Biochemist: The target is the ribonuclease VapC from Cyanobacteriota: MKILVDTNIILDFLLEREPFLEDAAALFQAIESGLAIGYATATTLTNIFYIARRHTQSIERARQAVRTILAVMRICPVNRAVLRHALEFEIPDFEDAVQIACAFDRRLDAIVTRDLRFAASPIRVLTVRRLLEQLVPTE

The starting nanobody, numbered sequentially along its chain, is: EVQLVESGGGLVQPGRSLTLSCAASGFTIKYFAMGWYRQAPGKQRELVAAILADITKYADSVKGRFTISRDNAKNSIYLQMNSLRPEDTALYYCAAYNGRGKRYYWGQGTQVTVSS

Folding the sequences together gives this model.
Amino acid sequence: MKILVDTNIILDFLLEREPFLEDAAALFQAIESGLAIGYATATTLTNIFYIARRHTQSIERARQAVRTILAVMRICPVNRAVLRHALEFEIPDFEDAVQIACAFDRRLDAIVTRDLRFAASPIRVLTVRRLLEQLVPTE
Amino acid sequence: EVQLVESGGGLVQPGRSLTLSCAASGFTIKYFAMGWYRQAPGKQRELVAAILADITKYADSVKGRFTISRDNAKNSIYLQMNSLRPEDTALYYCAAYNGRGKRYYWGQGTQVTVSS
């Protein structure tokens, strides 16, 4: 199962944000162990650096946050075509639109977020909990 | 080295209960997909119960009778088997999912025999 992981889920894991940390950590372990193939957009990684630097007041810790994500996840490139496609969606948050456009263009199976306001997405939207339910072995 | 060691199997009468244990070493089970499988003579290995985080799933044939649980402090999973039936007779395996290569790590199994 190929999934795009929303920036907020990645932050829940990296910044240990309760009450979301346990589910986010389980998701990252599932990606690391190969239950799912996790993707993040290139712009998500720049946002991760900025937020981690502000949170930790450390460039080196922000760099390590990016290294951690690069070690576990695949990266969706963000090019002109993706940005144009994102502008065509009627989604107020442009970062969300870019994530949807990347997932759509790469034919990913779902976007994983804790924000169900992604409901206008042409790609399946799952909460972390519902994705984990689908990753539990059935056979 | 990853190891899974099952215990708690045996011969029991129909309607009785049994608890299986699986101790894991070489990795921490807390966030891994873990499960119990069983194989009866002449049949394919089948899923009995699985756990990921606090989410559990059961085969239809065991729902309401069997309960999977995890103890992170003991790095172990359990299978509580109630109201045992002769058709539950099988070799029971503990499994941990290794998504790299789409493979499970398997224990050696523990035999459960339900008969009068």
């Amino acid at each position: 199962m190929k999934i795009l992981v929303d920036t907020n889920i990645i932050l829940d894991f990296l910044l240990e944000r309760e009450p979301f940390l346990e589910d986010a950590a389980a998701l990252f372990q599932a990606i690391e162990s190969g239950l799912a193939i996790g993707y993040a957009t290139a712009t998500t990684l720049t946002n991760i650096f900025y937020i981690a630097r502000r949170h930790t007041q450390s460039i080196e810790r922000a760099r390590q946050a990016v290294r951690t994500i690069l070690a576990v996840m695949r990266i969706c490139p963000v090019n002109r075509a993706v940005l144009r496609h994102a502008l065509e969606f009627e989604i107020p948050d442009f970062e969300d639109a870019v994530q949807i456009a990347c997932a759509f263009d790469r034919r990913l199976d779902a976007i994983v977020t804790r924000d169900l306001r992604f409901a206008a997405s042409p790609i399946r939207v799952l909460t972390v909990r519902r994705l984990l339910e689908q990753l539990v072995p059935t056979e | 080295e990853v190891q899974l060691v099952e215990s708690g199997g045996g011969l029991v009468q129909p309607g009785r209960s049994l608890t299986l244990s699986c101790a894991a070493s070489g990795f921490t089970i807390k966030y891994f997909a873990m499960g119990w499988y069983r194989q009866a003579p002449g049949k394919q290995r089948e899923l009995v119960a699985a756990i990921l985080a606090d989410i559990t799933k059961y085969a239809d044939s065991v729902k309401g009778r069997f309960t999977i649980s995890r103890d992170n402090a003991k790095n172990s999973i359990y299978l509580q088997m109630n109201s045992l039936r002769p058709e539950d007779t099988a070799l029971y395996y503990c499994a941990a999912y290794n998504g790299r290569g789409k493979r499970y790590y398997w224990g050696q199994g523990t035999q459960v025999t339900v008969s009068s």

Structural biologist: Every structure and effect we discuss comes from computational prediction, not measurement.

Biochemist: The binder's Tyr31, in CDR1, lies against the target's Ala25, Ala26 and Gln29. Changing Tyr31 to Lys would impair recognition. True?

Structural biologist: True, predicted recognition is severely impaired. The variant has no reliably modelled binding position, so I can't describe new contacts. A flexible, charged chain is probably a poor substitute for a broad ring on this helical surface. Tyr31 stays.

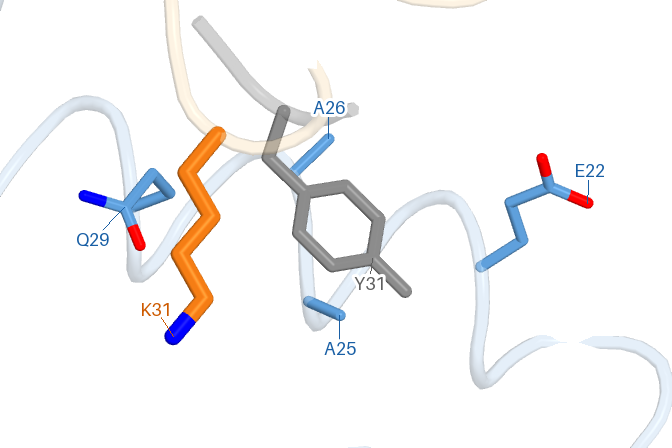
Tyr31 to Lys overlaid on the parent's pose, with the old side chain gray, the new one orange, and target residues Glu22, Ala25, Ala26 and Gln29 blue. The close-ups each come from a single predicted structure, whose polar contacts are dashed; a bond that most other predictions lack is treated as absent in the text.

Biochemist: Ala50 in CDR2 only grazes the target's Val136 and Pro137. Might the Ala50 to Lys variant bind more poorly?

Structural biologist: Yes, much poorer binding is expected, and no convincing complex emerges. Lysine may be too long for the space, and burying its charge beside nonpolar residues would be costly. We keep alanine.

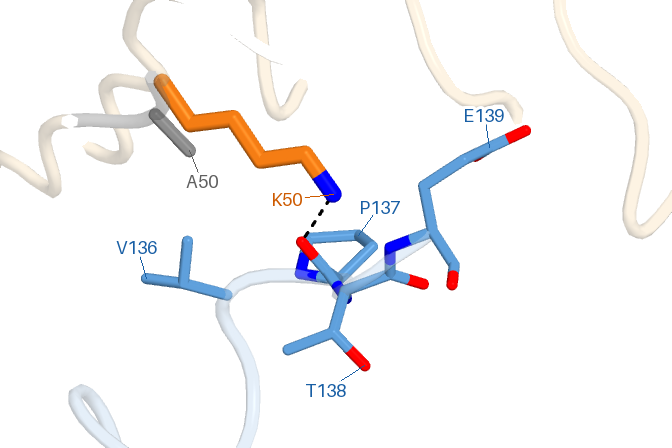
Ala50 to Lys, with target residues Val136 through Glu139.

Biochemist: Ala53, also in CDR2, just reaches the target's Ala26. Is binding preserved with Ala53 to Val?

Structural biologist: Preserved and improved, by prediction. Val53 rests against the target's Glu22, as the binder's Tyr31 now does. The extra methyl groups seem to fill space along the helix, outweighing two losses: binder Leu52 leaves target Leu135, and binder Arg100 loses its hydrogen bond to the backbone of target Glu32. This becomes the parent sequence.

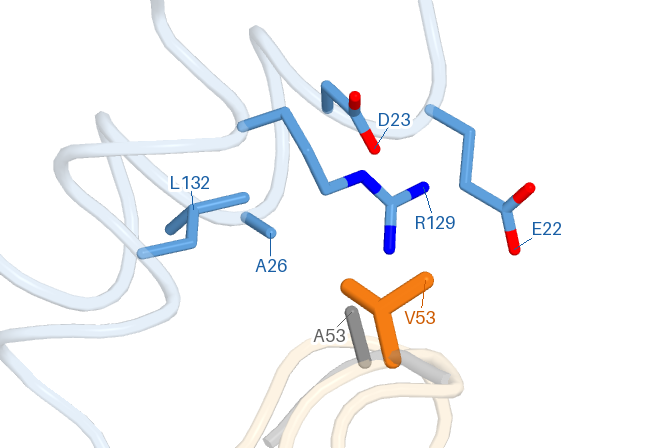
Ala53 to Val, with target residues Glu22, Asp23, Ala26, Arg129 and Leu132.

Biochemist: Tyr104 in CDR3 brushes the target's Pro137 and Glu139. Is binding worse or better with Tyr104 to Trp?

Structural biologist: Worse, as modelled. Trp104 does settle against Pro137, but the binder's framework Leu47 loses contact with Glu139. The larger ring may disturb how the target's tail lies on the nanobody. Tyr104 stays.

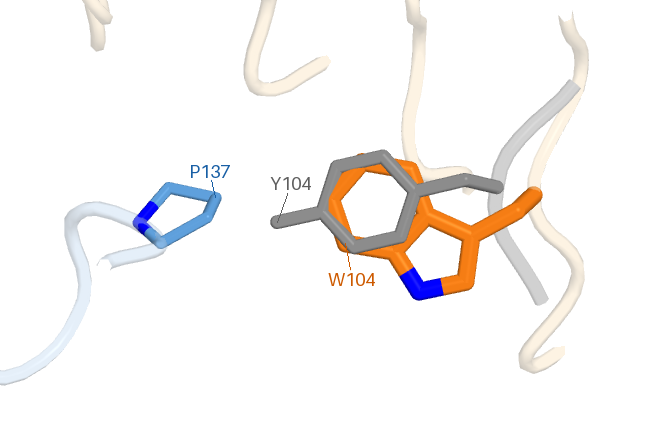
Tyr104 to Trp beside target Pro137, with the parent overlaid on the variant's pose.

Biochemist: Tyr97 in CDR3 leans on the target's Leu35. Frankly, is Tyr97 to Leu bad news for binding?

Structural biologist: No, good news: predicted binding rises. The binder's Leu97 and Leu47 both pick up the target's Pro137, while its Ala33 lets go of it. A smaller hydrophobic side chain may let that proline seat more comfortably. Leu97 joins Val53 in the parent sequence.

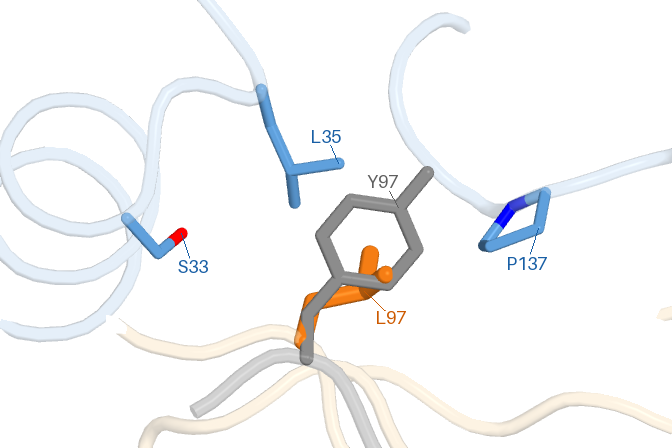
Tyr97 to Leu, with target residues Ser33, Leu35 and Pro137.

Biochemist: Ile55 in CDR2 nestles among the target's Arg129, Leu132, Glu133 and Val136. Is Ile55 to Asp an upgrade?

Structural biologist: No, a steep predicted downgrade, with no dependable placement on the target. Aspartate likely sacrifices hydrophobic packing with Leu132 and Val136 while bringing a negative charge near Glu133. We keep isoleucine.

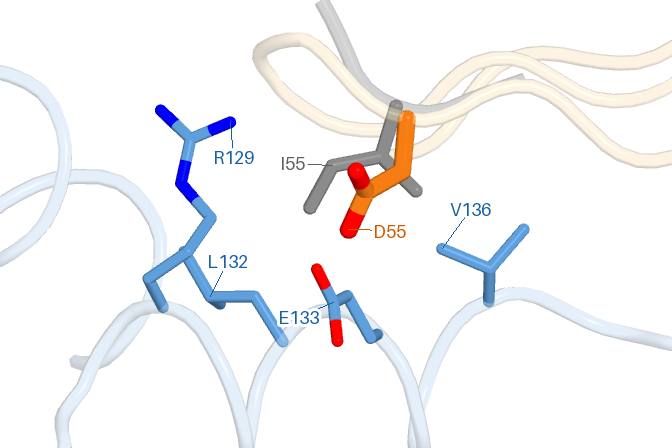
Ile55 to Asp overlaid on the parent's pose, with target residues Arg129, Leu132, Glu133 and Val136.

Biochemist: Ala33 in CDR1 now only skims the target's Leu35 and Pro137. Ala33 to Leu would impair recognition. True?

Structural biologist: Not true; recognition is predicted to improve. Leu33 engages both residues, plausibly bridging two hydrophobic spots that alanine is too short to span. The binder's Ala50 also gains Pro137, though its Leu97 loses that contact and its Tyr31 loses target Gln29. Leu33 enters the parent sequence.

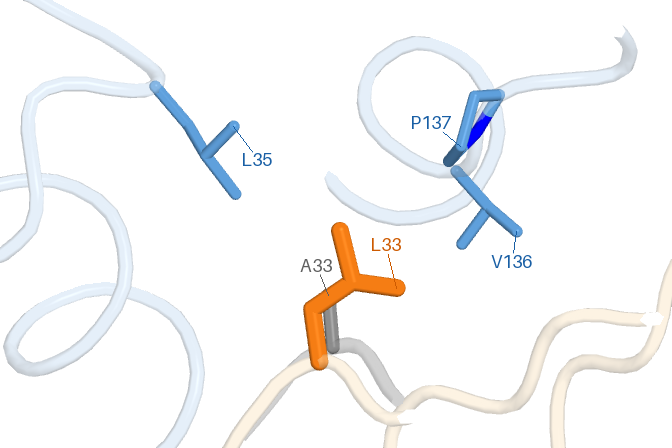
Ala33 to Leu, with target residues Leu35, Val136 and Pro137.

Biochemist: Lys57 in CDR2 hydrogen-bonds to the target's backbone at Glu133 and Val136, and lies along Val136 and Thr138. Is binding preserved with Lys57 to Trp?

Structural biologist: No, predicted binding is greatly reduced, and the complex becomes uncertain. Lysine's flexible chain and amino tip can reach several backbone carbonyls, which a rigid indole probably cannot. Lys57 stays.

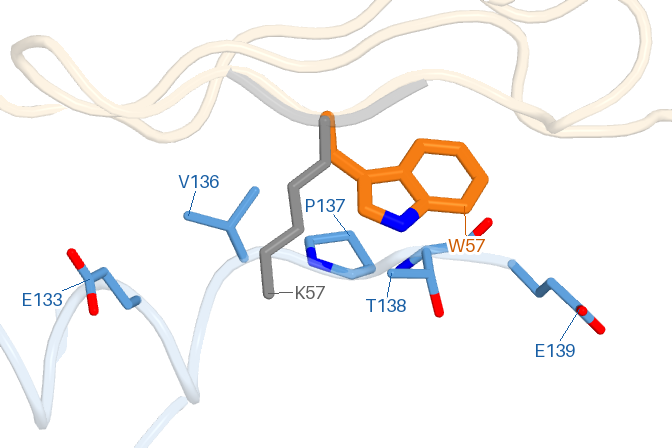
Lys57 to Trp overlaid on the parent's pose, with target residues Glu133 and Val136 through Glu139.

Biochemist: Lys102 in CDR3 shares a backbone-to-backbone hydrogen bond with the target's Ser33 and touches its Gly34. Is binding worse or better with Lys102 to Asp?

Structural biologist: Neither; computed binding is about unchanged. Asp102 makes no persistent target contact, which suggests those interactions contribute little. Without a gain, the parent sequence keeps lysine.

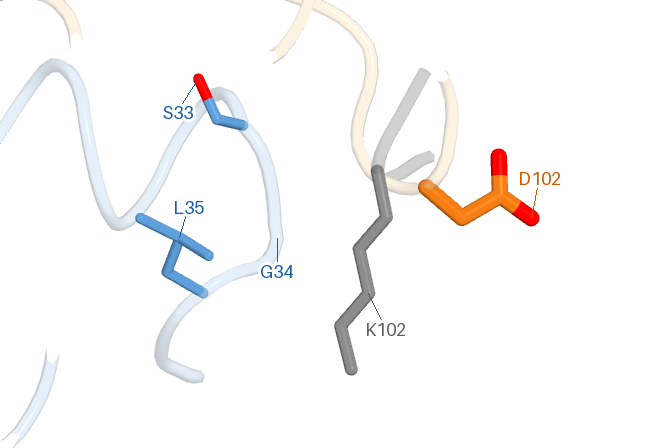
Lys102 to Asp, with target residues Ser33, Gly34 and Leu35.

Biochemist: The binder's Ile55 still contacts the target's Arg129, Leu132, Glu133 and Val136. Is Ile55 to Val bad news?

Structural biologist: Yes, predicted binding suffers. Valine holds Glu133 and Val136 but loses Arg129 and Leu132. It costs less than aspartate, so both hydrophobic character and reach appear to matter. Ile55 remains.

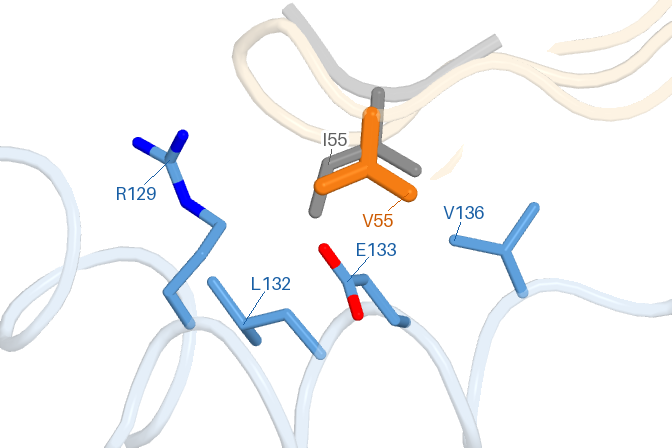
Ile55 to Val, with target residues Arg129, Leu132, Glu133 and Val136.

Biochemist: The binder's Ala50 now sits against the target's Pro137. Might the Ala50 to Trp variant bind more poorly?

Structural biologist: Yes, far poorer binding is expected, with no trustworthy arrangement of the pair. Charged lysine and aromatic tryptophan both fare badly here, so crowding is the likeliest shared cause. Alanine stays.

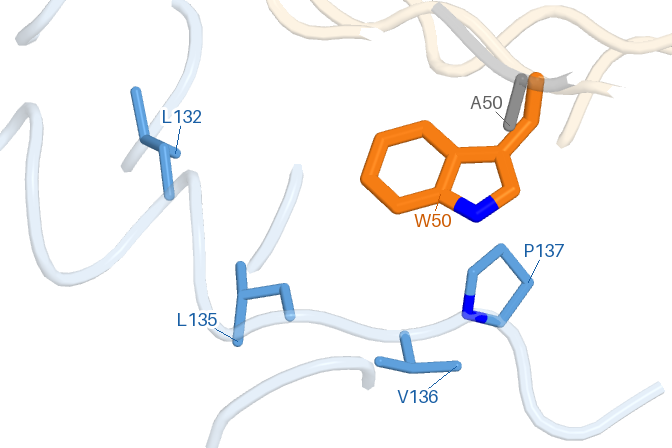
Ala50 to Trp, with target residues Leu132, Leu135, Val136 and Pro137.

Biochemist: Phe32 in CDR1 rests on the target's Gln29. Is Phe32 to Tyr an upgrade?

Structural biologist: No, more of a sideways step in the predictions. Tyrosine keeps the packing and adds a hydrogen bond to Gln29, while binder Leu33 loses target Leu35. These may cancel, or the bond may merely replace one to water. We keep Phe32.

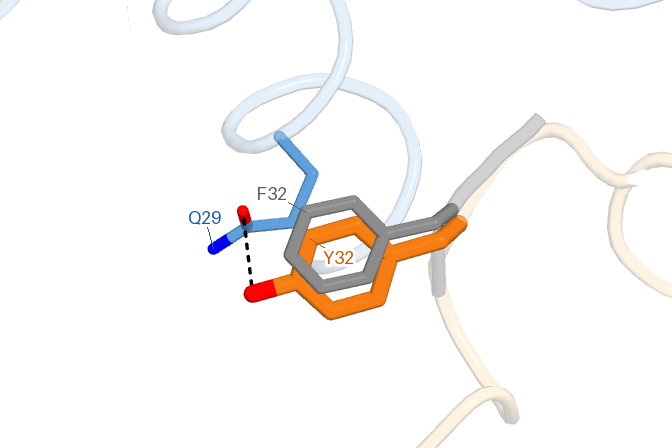
Phe32 to Tyr beside target Gln29.

Biochemist: Arg100 in CDR3 has only glancing contact with the target's Glu32 and Ala71. Arg100 to His would impair recognition. True?

Structural biologist: Not true; predicted recognition stays about steady. Histidine touches the target's Gly34 and hydrogen-bonds to its backbone, but perhaps gains little over the water it displaces. The change isn't carried forward.

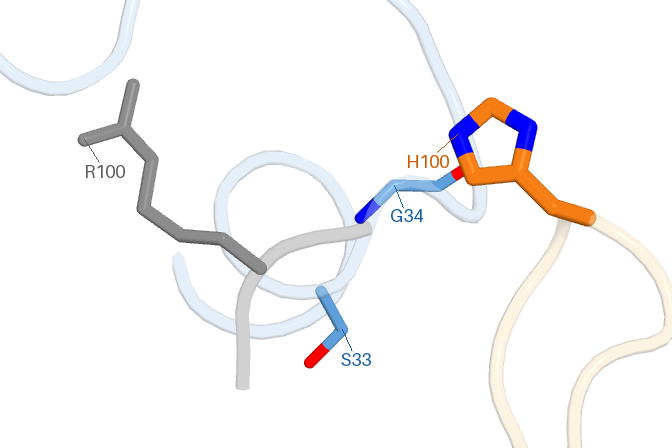
Arg100 to His near target Ser33 and Gly34, with the parent overlaid on the variant's pose.

Biochemist: Given the binder's Phe32 contact with target Gln29, might Phe32 to Ser weaken binding?

Structural biologist: No; similar binding is expected. Serine trades the packing for a hydrogen bond to Gln29, and the binder's Tyr31 regains contact with that residue. Apparently position 32 doesn't need a ring. The parent sequence is unchanged.

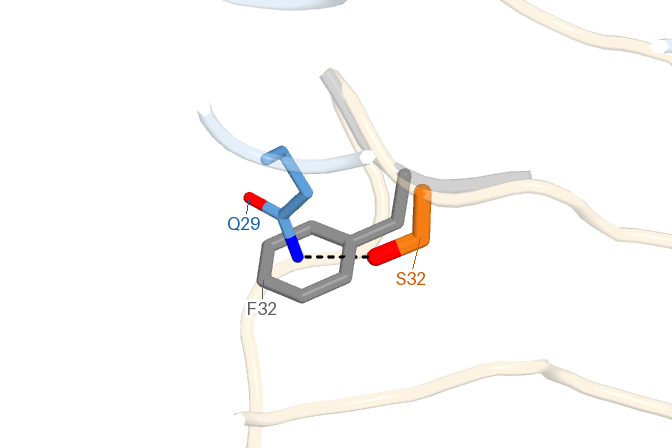
Phe32 to Ser beside target Gln29.

Biochemist: The binder's Leu97 now touches the target's Ser33 and Leu35. Is binding preserved on changing Leu97 to Tyr, the original residue?

Structural biologist: No, it's predicted to fall. Tyrosine contacts only Leu35, although binder Tyr31 regains target Gln29 and binder Gly99 forms a backbone hydrogen bond with Ser33. Leucine is favored with either alanine or leucine at binder position 33, perhaps for its smaller size; the contacts alone don't explain it. Leu97 stays.

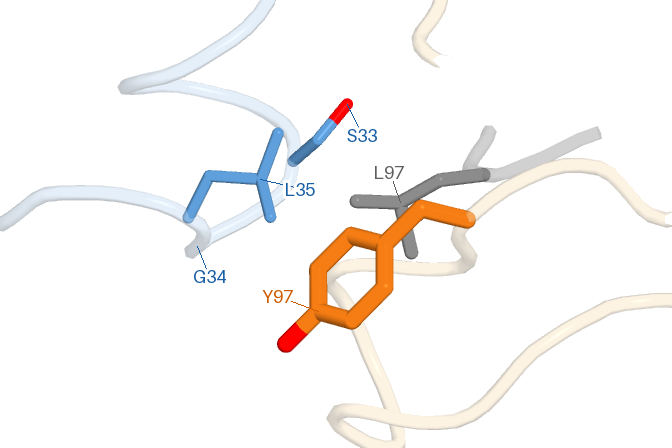
Leu97 to Tyr, with target residues Ser33, Gly34 and Leu35.

Biochemist: Leu52 in CDR2 presses against the target's Leu132 and Val136. Is binding worse or better with Leu52 to Trp?

Structural biologist: Much worse, as modelled. Tryptophan keeps both contacts and adds the target's Ala26, Ala30, Leu35 and Leu135. However, binder Leu33 loses Leu35, which binder Lys102 now touches, and binder Leu47 loses target Pro137 and Thr138. The ring may act as a wedge, gaining contacts at its neighbors' expense. We keep leucine.

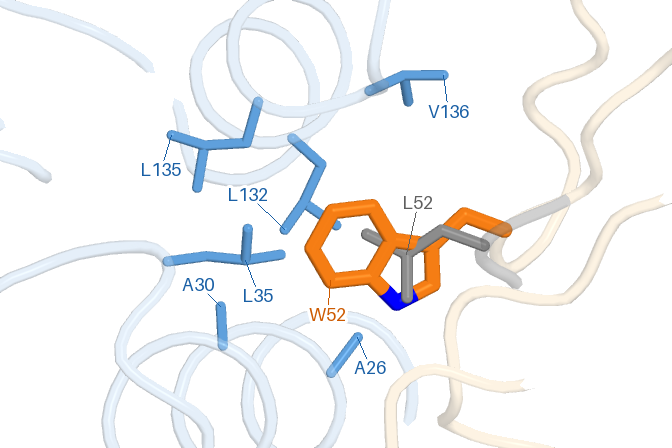
Leu52 to Trp, with target residues Ala26, Ala30, Leu35, Leu132, Leu135 and Val136.

Biochemist: Which design comes out best overall?

Structural biologist: The one combining Ala53 to Val, Tyr97 to Leu and Ala33 to Leu, predicted to bind far better than the start: EVQLVESGGGLVQPGRSLTLSCAASGFTIKYFLMGWYRQAPGKQRELVAAILVDITKYADSVKGRFTISRDNAKNSIYLQMNSLRPEDTALYYCAALNGRGKRYYWGQGTQVTVSS

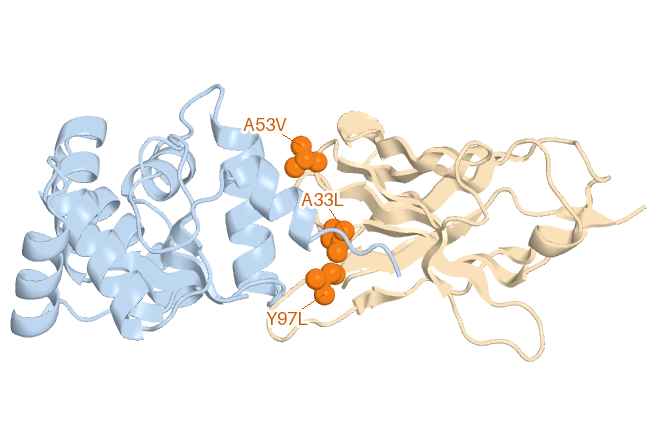
The final complex, with the target pale blue, the binder pale orange and the side chains that differ from the start as orange spheres.

Biochemist: What does this target want from a binder?

Structural biologist: The predictions favor medium-sized hydrophobic side chains that fit snugly. The binder's Leu33 and Leu97 cover target Leu35, its Leu33 and Leu47 meet target Pro137, and its Leu52 and Ile55 hold target Leu132 and Val136. Along the helix bearing target Glu22, they favor the binder's Val53 and aromatic Tyr31.

Among polar contacts, keep the binder's Lys57 for its bonds to the target backbone. Its Asp54 forms a salt bridge with target Arg129, though no variant tests that position or Leu47. Binder positions 32, 100 and 102 tolerate the changes tried, and new hydrogen bonds at 32 and 100 bring no predicted gain.

Keep binder position 50 small, and avoid lysine at 31, a shorter or acidic residue at 55, tyrosine at 97, and tryptophan at 50, 52, 57 or 104.